Interviewer: The target is a DNA-binding HxlR family transcriptional regulator from an unclassified Paenibacillus, possibly just one domain of it: MYCAKSQTKFEKAMAIISTRWCVLIVYQLLLGPRRFSEIESAIHISSRLLTERLKYLEHEGIVKHDWMRYSLTKKGLAMEDTIRNIENWAIN

The starting binder is an antibody Fv: VH: QVQLLQGGAGLLKPSETLSLTCAVYGGSFGSYVYSWIRQPPGKGLEWIGEIQANGNTSYNPSLESRISISVDTSKNQVFLRVRFVTAADTAVYFCSGSNIDNDPNLDPDIWGQGTMVTVSS VL: DIVMTQSPLSLPVTPGEPASISCRSSQSLVEADNRQMLVWYLQKPGQAPHLLIYLASERASGVPGRFSGSGSGTDFTLKISRVEVEDVGVYYCMQPKQLPITFGQGTKLEIK

Modelled complex:
């Protein structure tokens, strides 16, 4: 099966949303800055996978960190309404 | 540049509620995670808990049932309450702030001057 | 809880000589991204603690170059290459890796 990689804004957004754990990480960080260990325990992700996902989200400009904690950038915070709408849709 | 000024000093009786204030000056209140740390006389440091400007808290499990930490963003203040105090709660209480956006090579954490709290017998 | 153990607990030093303080943690302080989550504080007499070293080896702003940190995993060392009179106080290691935050019991550095 061949997947053509497209550079459209929508396809880039869907890559982020469909990558496992990425939306859950952003959801955790809507609570505010979090230590690596706090994210890891809250969503039960392996340390290796969390490292990879955080690097990916940093590269995409969604997450930033200082020496201790990860937090959302302005771009990352802009996902809040989308995530809340997904949550509301799933509950009902 | 950012400074923490602690309010209150205290002689308390057993079973009373300890209430402390930490006022934040000279910077953006929302740029820090605030912590309470205490030090019994002649002893080491004990972390009580921390709070972010949005009200999100984490507490030391050893104290969790008796403490609350809160903020008033309109006054740039952080509060600590410790219920049912005993002589074991006698300590100097510090508030501190850790910058969310910068590492300590640019913005080291800041500490209040400390508040001595004595719980009588 | 991660237990932090310091040695020695008392460290008398002659000014101009080196000093070394050890800190051991009951669990690894290495994050999966290789950060060494170990901090050193100095509490000078009558003062609040102030940050010296973070990430095991990085100096905080304004900390003199005579202070250095090293180590990894569970074993960490703070060194002062030449002790000055102003360095007296109690040194604490601390781990911010996992809640609750925990401190070592402190090392009192004093001039003999």
């Amino acid at each position: 099966m061949y997947c053509a990689k497209s550079q459209t804004k929508f396809e880039k957004a869907m890559a982020i949303i469909s990558t496992r754990w990425c939306v859950l990480i952003v959801y955790q960080l809507l609570l505010g800055p979090r230590r690596f260990s706090e994210i890891e325990s809250a969503i039960h992700i392996s340390s290796r996978l969390l490292t990879e996902r955080l690097k990916y989200l940093e590269h995409e400009g969604i997450v930033k960190h200082d020496w201790m904690r990860y937090s959302l950038t302005k771009k990352g915070l802009a996902m809040e309404d989308t995530i809340r709408n997904i949550e509301n849709w799933a509950i009902n | 540049q950012v400074q923490l000024l602690q309010g209150g000093a205290g002689l308390l009786k057993p079973s009373e509620t300890l209430s402390l204030t930490c006022a934040v000056y000279g910077g953006s209140f929302g740029s820090y995670v605030y912590s309470w740390i205490r030090q019994p006389p002649g002893k080491g440091l004990e972390w009580i808990g921390e709070i972010q400007a949005n009200g999100n808290t984490s507490y030391n499990p050893s104290l969790e049932s008796r403490i609350s930490i809160s903020v008033d963003t309109s006054k740039n203040q952080v509060f600590l309450r410790v219920r049912f105090v005993t002589a074991a709660d006698t300590a100097v209480y510090f508030c501190s702030g850790s910058n969310i956006d910068n590492d300590p090579n640019l913005d080291p954490d800041i500490w209040g001057q400390g508040t001595m709290v004595t719980v009588s017998s | 809880d991660i237990v932090m153990t310091q040695s020695p607990l008392s460290l008398p030093v002659t000014p101009g000589e080196p000093a070394s303080i050890s800190c051991r943690s009951s669990q690894s302080l290495v994050e999966a991204d290789n950060r060494q989550m170990l901090v050193w504080y100095l509490q000078k007499p009558g003062q609040a603690p102030h940050l010296l070293i973070y990430l095991a080896s990085e100096r905080a702003s304004g900390v003199p170059g005579r202070f250095s940190g090293s180590g990894s995993g569970t074993d960490f060392t703070l060194k002062i290459s030449r002790v000055e009179v102003e360095d007296v106080g109690v040194y604490y290691c601390m781990q911010p890796k996992q809640l609750p935050i925990t401190f070592g019991q402190g090392t009192k550095l004093e001039i003999k």

Where do they meet?

Designer: Every structure and binding effect here is predicted by computation, not measured. Numbering runs sequentially along each chain rather than following an antibody scheme. Binder residues are marked heavy or light, and all others are the target's.

The site centres on two target loops, Leu31 to Arg35 and Asp66 to Arg69. Target Trp67 lies among light-chain side chains and the third heavy-chain loop, CDR-H3. Heavy Glu50 forms salt bridges with target Arg35 and Arg69.

Interviewer: How does heavy Asn54Glu + heavy Asp101Val + light Leu99Val fare? Originally these positions hydrogen-bond to the Leu31 backbone, pair with Lys64 and rest against Arg35, respectively.

Designer: The design is far less likely to bind, by the model, and has no reliable pose. Losing the Lys64 salt bridge may matter, but the changes cannot be separated.

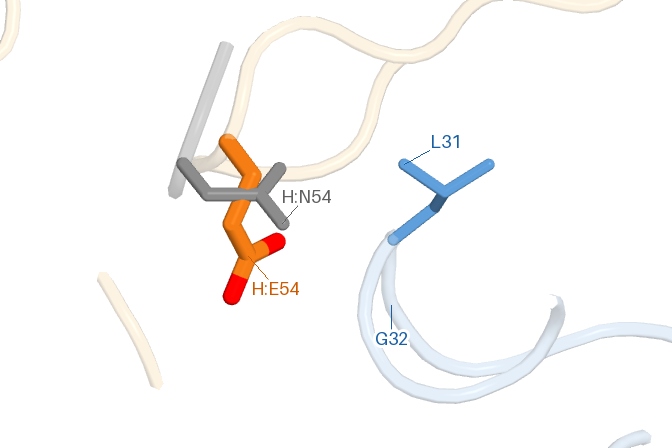
Heavy Asn54Glu near target Leu31 and Gly32, with the old side chain gray, the new one orange and target residues blue. Here and below, any dashes link polar atoms that lie close in one sampled model; the text follows the consensus of the predictions, so the two can differ.

Interviewer: What about heavy Pro104Thr? This CDR-H3 proline leans on Trp67.

Designer: It ranks lower. Threonine makes no lasting contact, and heavy Asp103 and light Met37 also let go of Trp67. The rigid proline may help shape the loop.

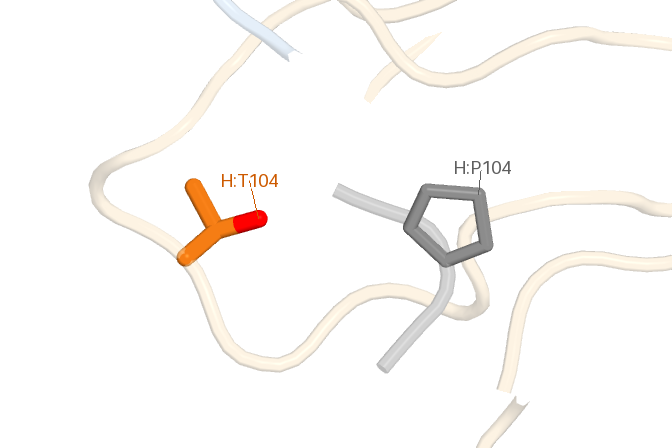
Heavy Pro104Thr, with the old binder laid onto the new pose.

Interviewer: And heavy Gln52His, in CDR-H2, where glutamine hydrogen-bonds to the Pro33 backbone?

Designer: This is predicted to bind better and becomes the parent sequence. Histidine trades the bond for close contact with Pro33. Heavy Val33 also meets that proline, and heavy Asn56 bonds to Arg34. A flat ring probably suits the proline's nonpolar surface.

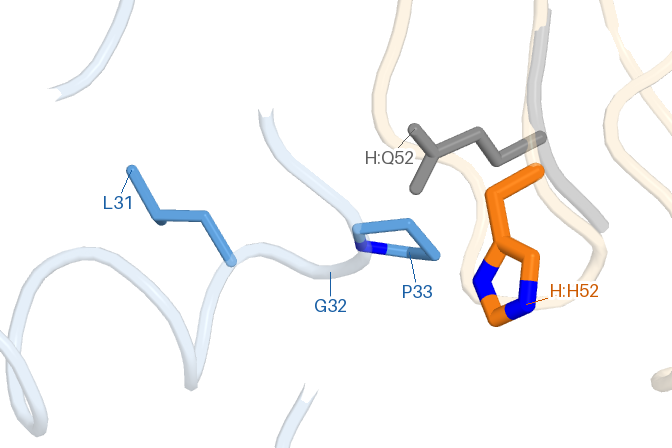
Heavy Gln52His beside target Leu31, Gly32 and Pro33.

Interviewer: Take heavy Asn99Asp + heavy Pro104Ala + light Ile101Tyr. The asparagine grazes Asp66, the proline contacts Trp67, and the isoleucine just reaches Arg35.

Designer: Together they are predicted to destabilize the complex greatly. Tyrosine lies against Arg35 and hydrogen-bonds to it, but alanine has no stable contact and heavy Asp103 leaves Trp67. Removing the proline again is a plausible cost, as is placing an acid near Asp66.

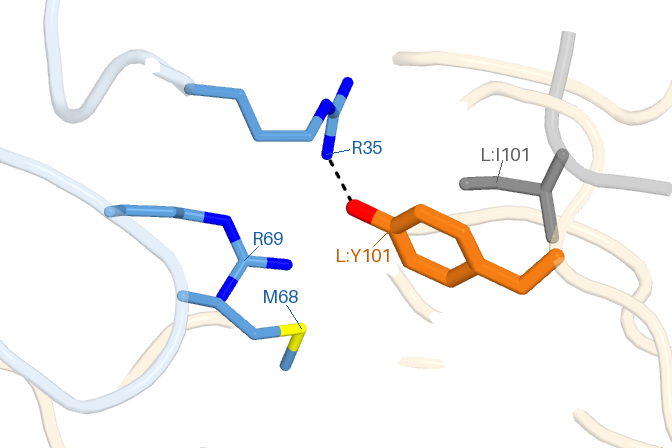
Light Ile101Tyr with target Arg35, Met68 and Arg69.

Interviewer: What does light Val39Ile do? That CDR-L1 valine sits against Trp67.

Designer: The design is predicted to bind more weakly. Isoleucine still touches Trp67, so the contacts don't explain it. There may be little room for the extra carbon.

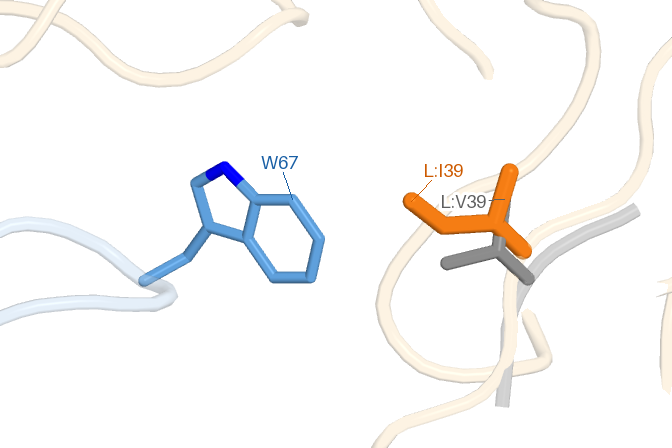
Light Val39Ile beside target Trp67.

Interviewer: And light Leu99Thr, in CDR-L3? In the parent sequence, leucine lies across Arg35 and Glu38.

Designer: It is predicted to bind worse. Threonine only brushes those residues. Charged side chains have nonpolar stems, which a small polar residue probably covers poorly.

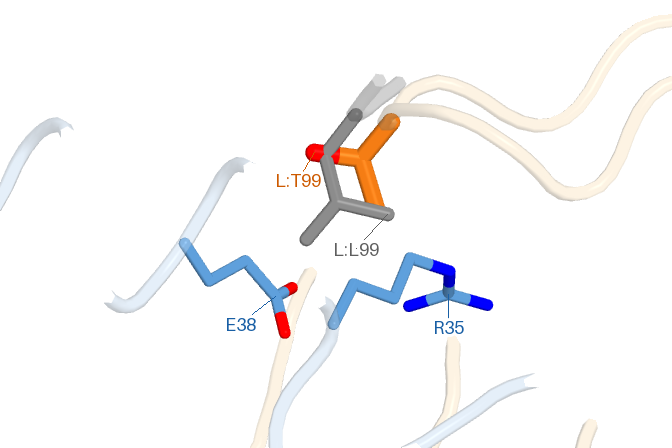
Light Leu99Thr with target Arg35 and Glu38.

Interviewer: Consider heavy Asn56Arg + heavy Asp101His + light Arg35Leu. The asparagine touches Leu31 and bonds to Arg34, the aspartate pairs with Lys64, and the arginine bonds to the Trp67 backbone.

Designer: That design ranks much lower. Heavy Arg56 bonds to the backbone of Leu31 and Pro33 but brings positive charge close to Arg34. The Lys64 salt bridge and the light arginine's bond both disappear. Repulsion and the lost charge pair are likely contributors, though neither is isolated.

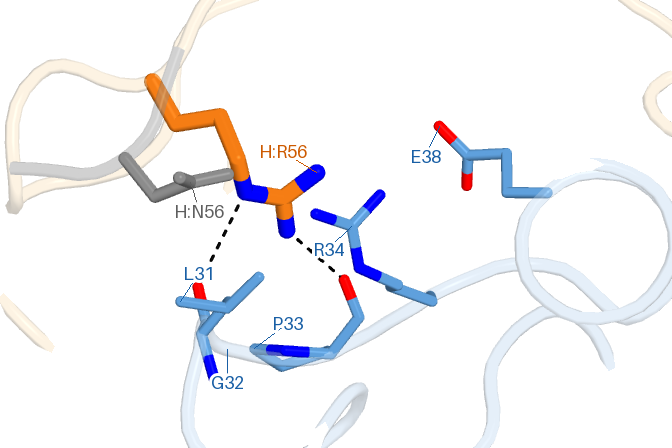
Heavy Asn56Arg with target Leu31, Gly32, Pro33, Arg34 and Glu38.

Interviewer: What about light Arg35Ala alone, replacing that same partner of the Trp67 backbone?

Designer: Predicted binding is about unchanged, and the parent sequence stays. Alanine holds no contact, and light Ala32 parts from Ser47. The arginine's hydrogen bond therefore seems dispensable.

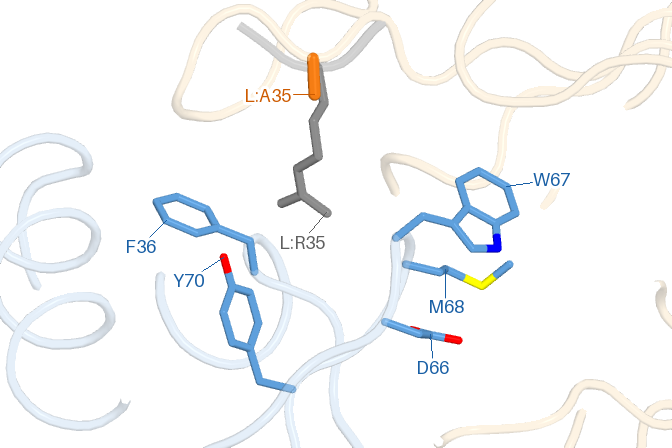
Light Arg35Ala with target Phe36, Asp66, Trp67, Met68 and Tyr70.

Interviewer: How about heavy Asn54Ser + light Ile101Gln? The old residues bond to the Leu31 backbone and skim target Arg35, respectively.

Designer: The pair ranks about level and is not kept. Serine preserves the backbone bond, glutamine settles against Arg35 with a hydrogen bond, and heavy Ser58 bonds to Glu38. The contacts don't explain why these additions bring no gain.

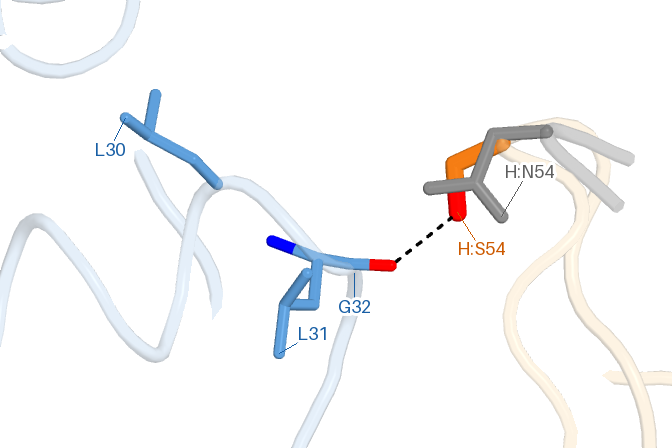
Heavy Asn54Ser near target Leu30, Leu31 and Gly32.

Interviewer: And light Leu55Tyr + light Leu99Ile? The first leucine meets Trp67, the second Arg35 and Glu38.

Designer: By the model, this is less likely to bind. Tyrosine stays on Trp67 while nearby contacts rearrange, and isoleucine keeps Glu38 but loses Arg35. Either added bulk beside the tryptophan or poorer coverage of the arginine could be responsible.

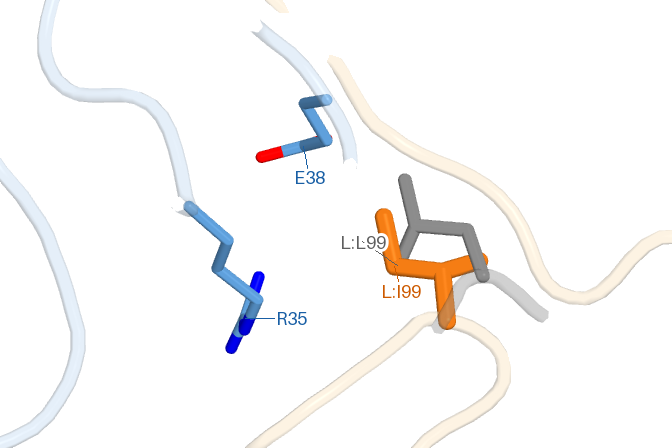
Light Leu99Ile with target Arg35 and Glu38.

Interviewer: What happens with heavy Ile100Tyr, where the CDR-H3 isoleucine rests on Pro33?

Designer: It ranks about the same and is not carried forward. Tyrosine touches both Pro33 and Ser71. Elsewhere, hydrogen bonds form to Leu31, His65 and Arg69 while others to Arg34 and Trp67 break, so gains and losses may cancel.

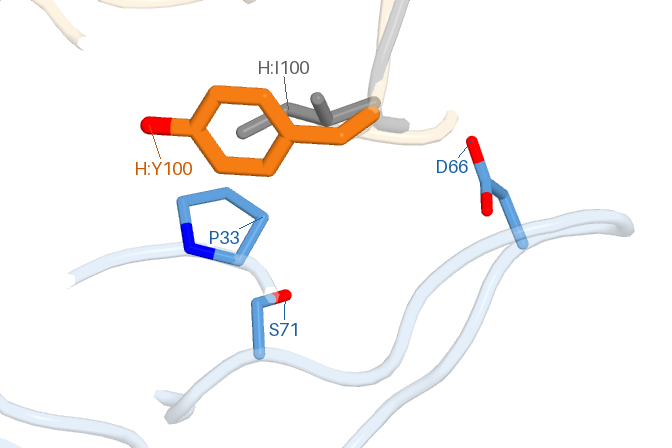
Heavy Ile100Tyr with target Pro33, Asp66 and Ser71.

Interviewer: Take heavy Asn56Arg + light Pro96Gly + light Leu99Ala. The asparagine contacts Leu31 and Arg34. The proline touches Trp67 and Met68 while its backbone bonds to Arg35, and the leucine covers Arg35 and Glu38.

Designer: These changes are predicted to destabilize the complex. The new arginine lies against Leu31 and the like-charged Arg34, glycine scarcely reaches Arg35 and Met68, and alanine has no firm contact. Repulsion and a loss of nonpolar surface in CDR-L3 may both contribute.

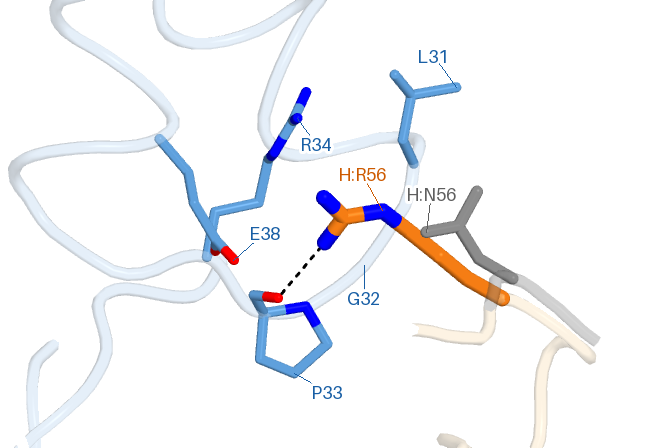
Heavy Asn56Arg among target Leu31, Gly32, Pro33, Arg34 and Glu38.

Interviewer: And heavy Asn56Gly + light Ile101Glu? Again the asparagine contacts Leu31 and Arg34, while the isoleucine grazes Arg35.

Designer: This design is predicted to bind more tightly, and both changes join heavy His52 in the parent sequence. Glutamate forms a salt bridge with Arg35. Glycine hardly touches Leu31, and heavy Asn54 loses its bond there, but the heavy Thr57 backbone now bonds to Arg34, and heavy Ser58 to Arg34 and Glu38. The acid plausibly complements the arginine while glycine lets its neighbours approach, though neither change is seen alone.

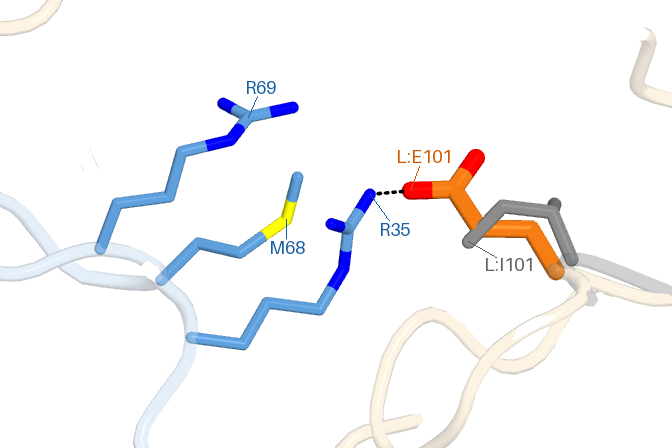
Light Ile101Glu with target Arg35, Met68 and Arg69.

Interviewer: What of heavy Asn102Ser? That asparagine makes only glancing contact with Asp66.

Designer: Predicted binding holds about steady, and the parent sequence stays. Serine is equally peripheral, so the interface probably asks little of this side chain.

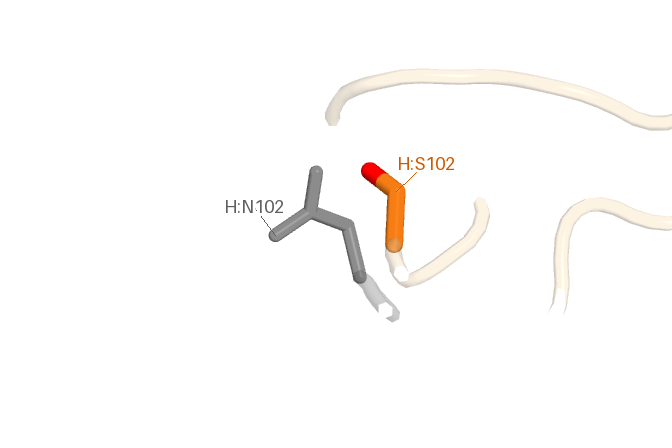
A close view of heavy Asn102Ser.

Interviewer: Consider heavy Asn54Arg + heavy Ser98Gln + light Leu99Val. The asparagine now skims Leu30, Leu31 and Gly32, the serine just reaches Arg69, and the leucine covers Arg35 and Glu38.

Designer: The combination ranks higher and becomes the parent sequence. Arginine bonds to the Leu30 backbone, lies along Leu31 and Leu77, and forms a salt bridge with Glu80. Glutamine touches Met68 and bonds to Arg69, while valine keeps the leucine's contacts. Heavy Gly56 gains a backbone bond to Leu31, though heavy Asp103 releases Trp67. The longer side chains probably help by reaching new partners, but the credit belongs to the set.

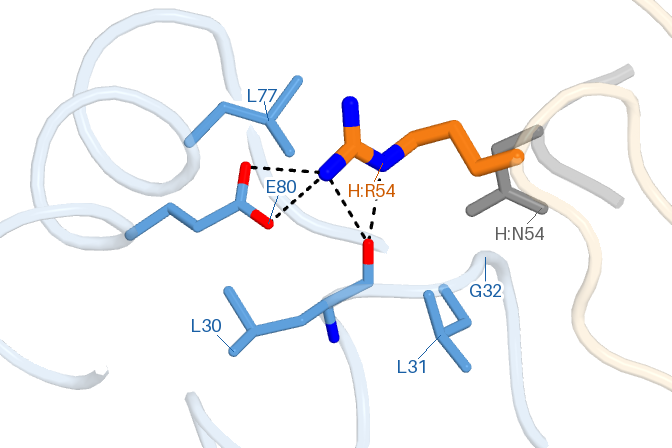
Heavy Asn54Arg with target Leu30, Leu31, Gly32, Leu77 and Glu80.

Interviewer: Which design is best overall?

Designer: That one, which is predicted to bind far better than the start. It carries heavy Gln52His + heavy Asn54Arg + heavy Asn56Gly + heavy Ser98Gln + light Leu99Val + light Ile101Glu: VH: QVQLLQGGAGLLKPSETLSLTCAVYGGSFGSYVYSWIRQPPGKGLEWIGEIHARGGTSYNPSLESRISISVDTSKNQVFLRVRFVTAADTAVYFCSGQNIDNDPNLDPDIWGQGTMVTVSS VL: DIVMTQSPLSLPVTPGEPASISCRSSQSLVEADNRQMLVWYLQKPGQAPHLLIYLASERASGVPGRFSGSGSGTDFTLKISRVEVEDVGVYYCMQPKQVPETFGQGTKLEIK

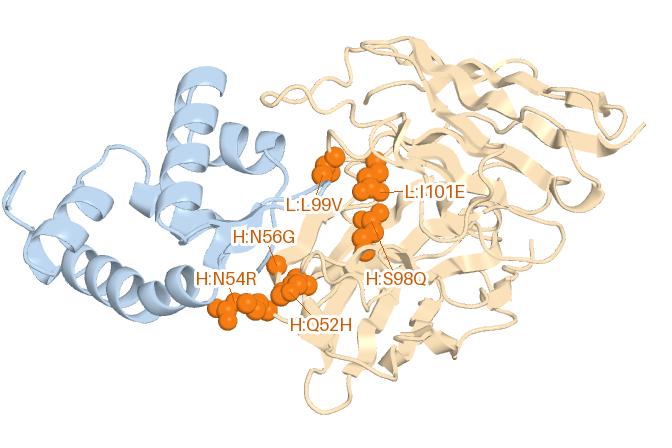
The whole final complex, with the target pale blue, the binder pale orange and side chains that differ from the start as orange spheres.

Interviewer: So what does this target want from a binder?

Designer: The predictions favor matched charges: acids at heavy 50 and light 101 for target Arg35 and Arg69, an acid at heavy 101 for Lys64, and arginine at heavy 54 for Glu80. They also favor histidine at heavy 52 against Pro33, glycine at heavy 56, and glutamine at heavy 98 reaching Met68 and Arg69. Of the retained changes, only the histidine is supported on its own.

Around Trp67, they favor keeping the nonpolar lining of light Val39, light Tyr54 and light Leu55, along with the prolines at heavy 104 and light 96. Light 99 appears to need a nonpolar side chain touching both Arg35 and Glu38, as leucine does and valine does in the final design.

They disfavor isoleucine at light 39, threonine at light 99 and replacement of heavy Pro104. On evidence from combined changes only, they also argue against positive charge beside Arg34 and against giving up the Lys64 salt bridge.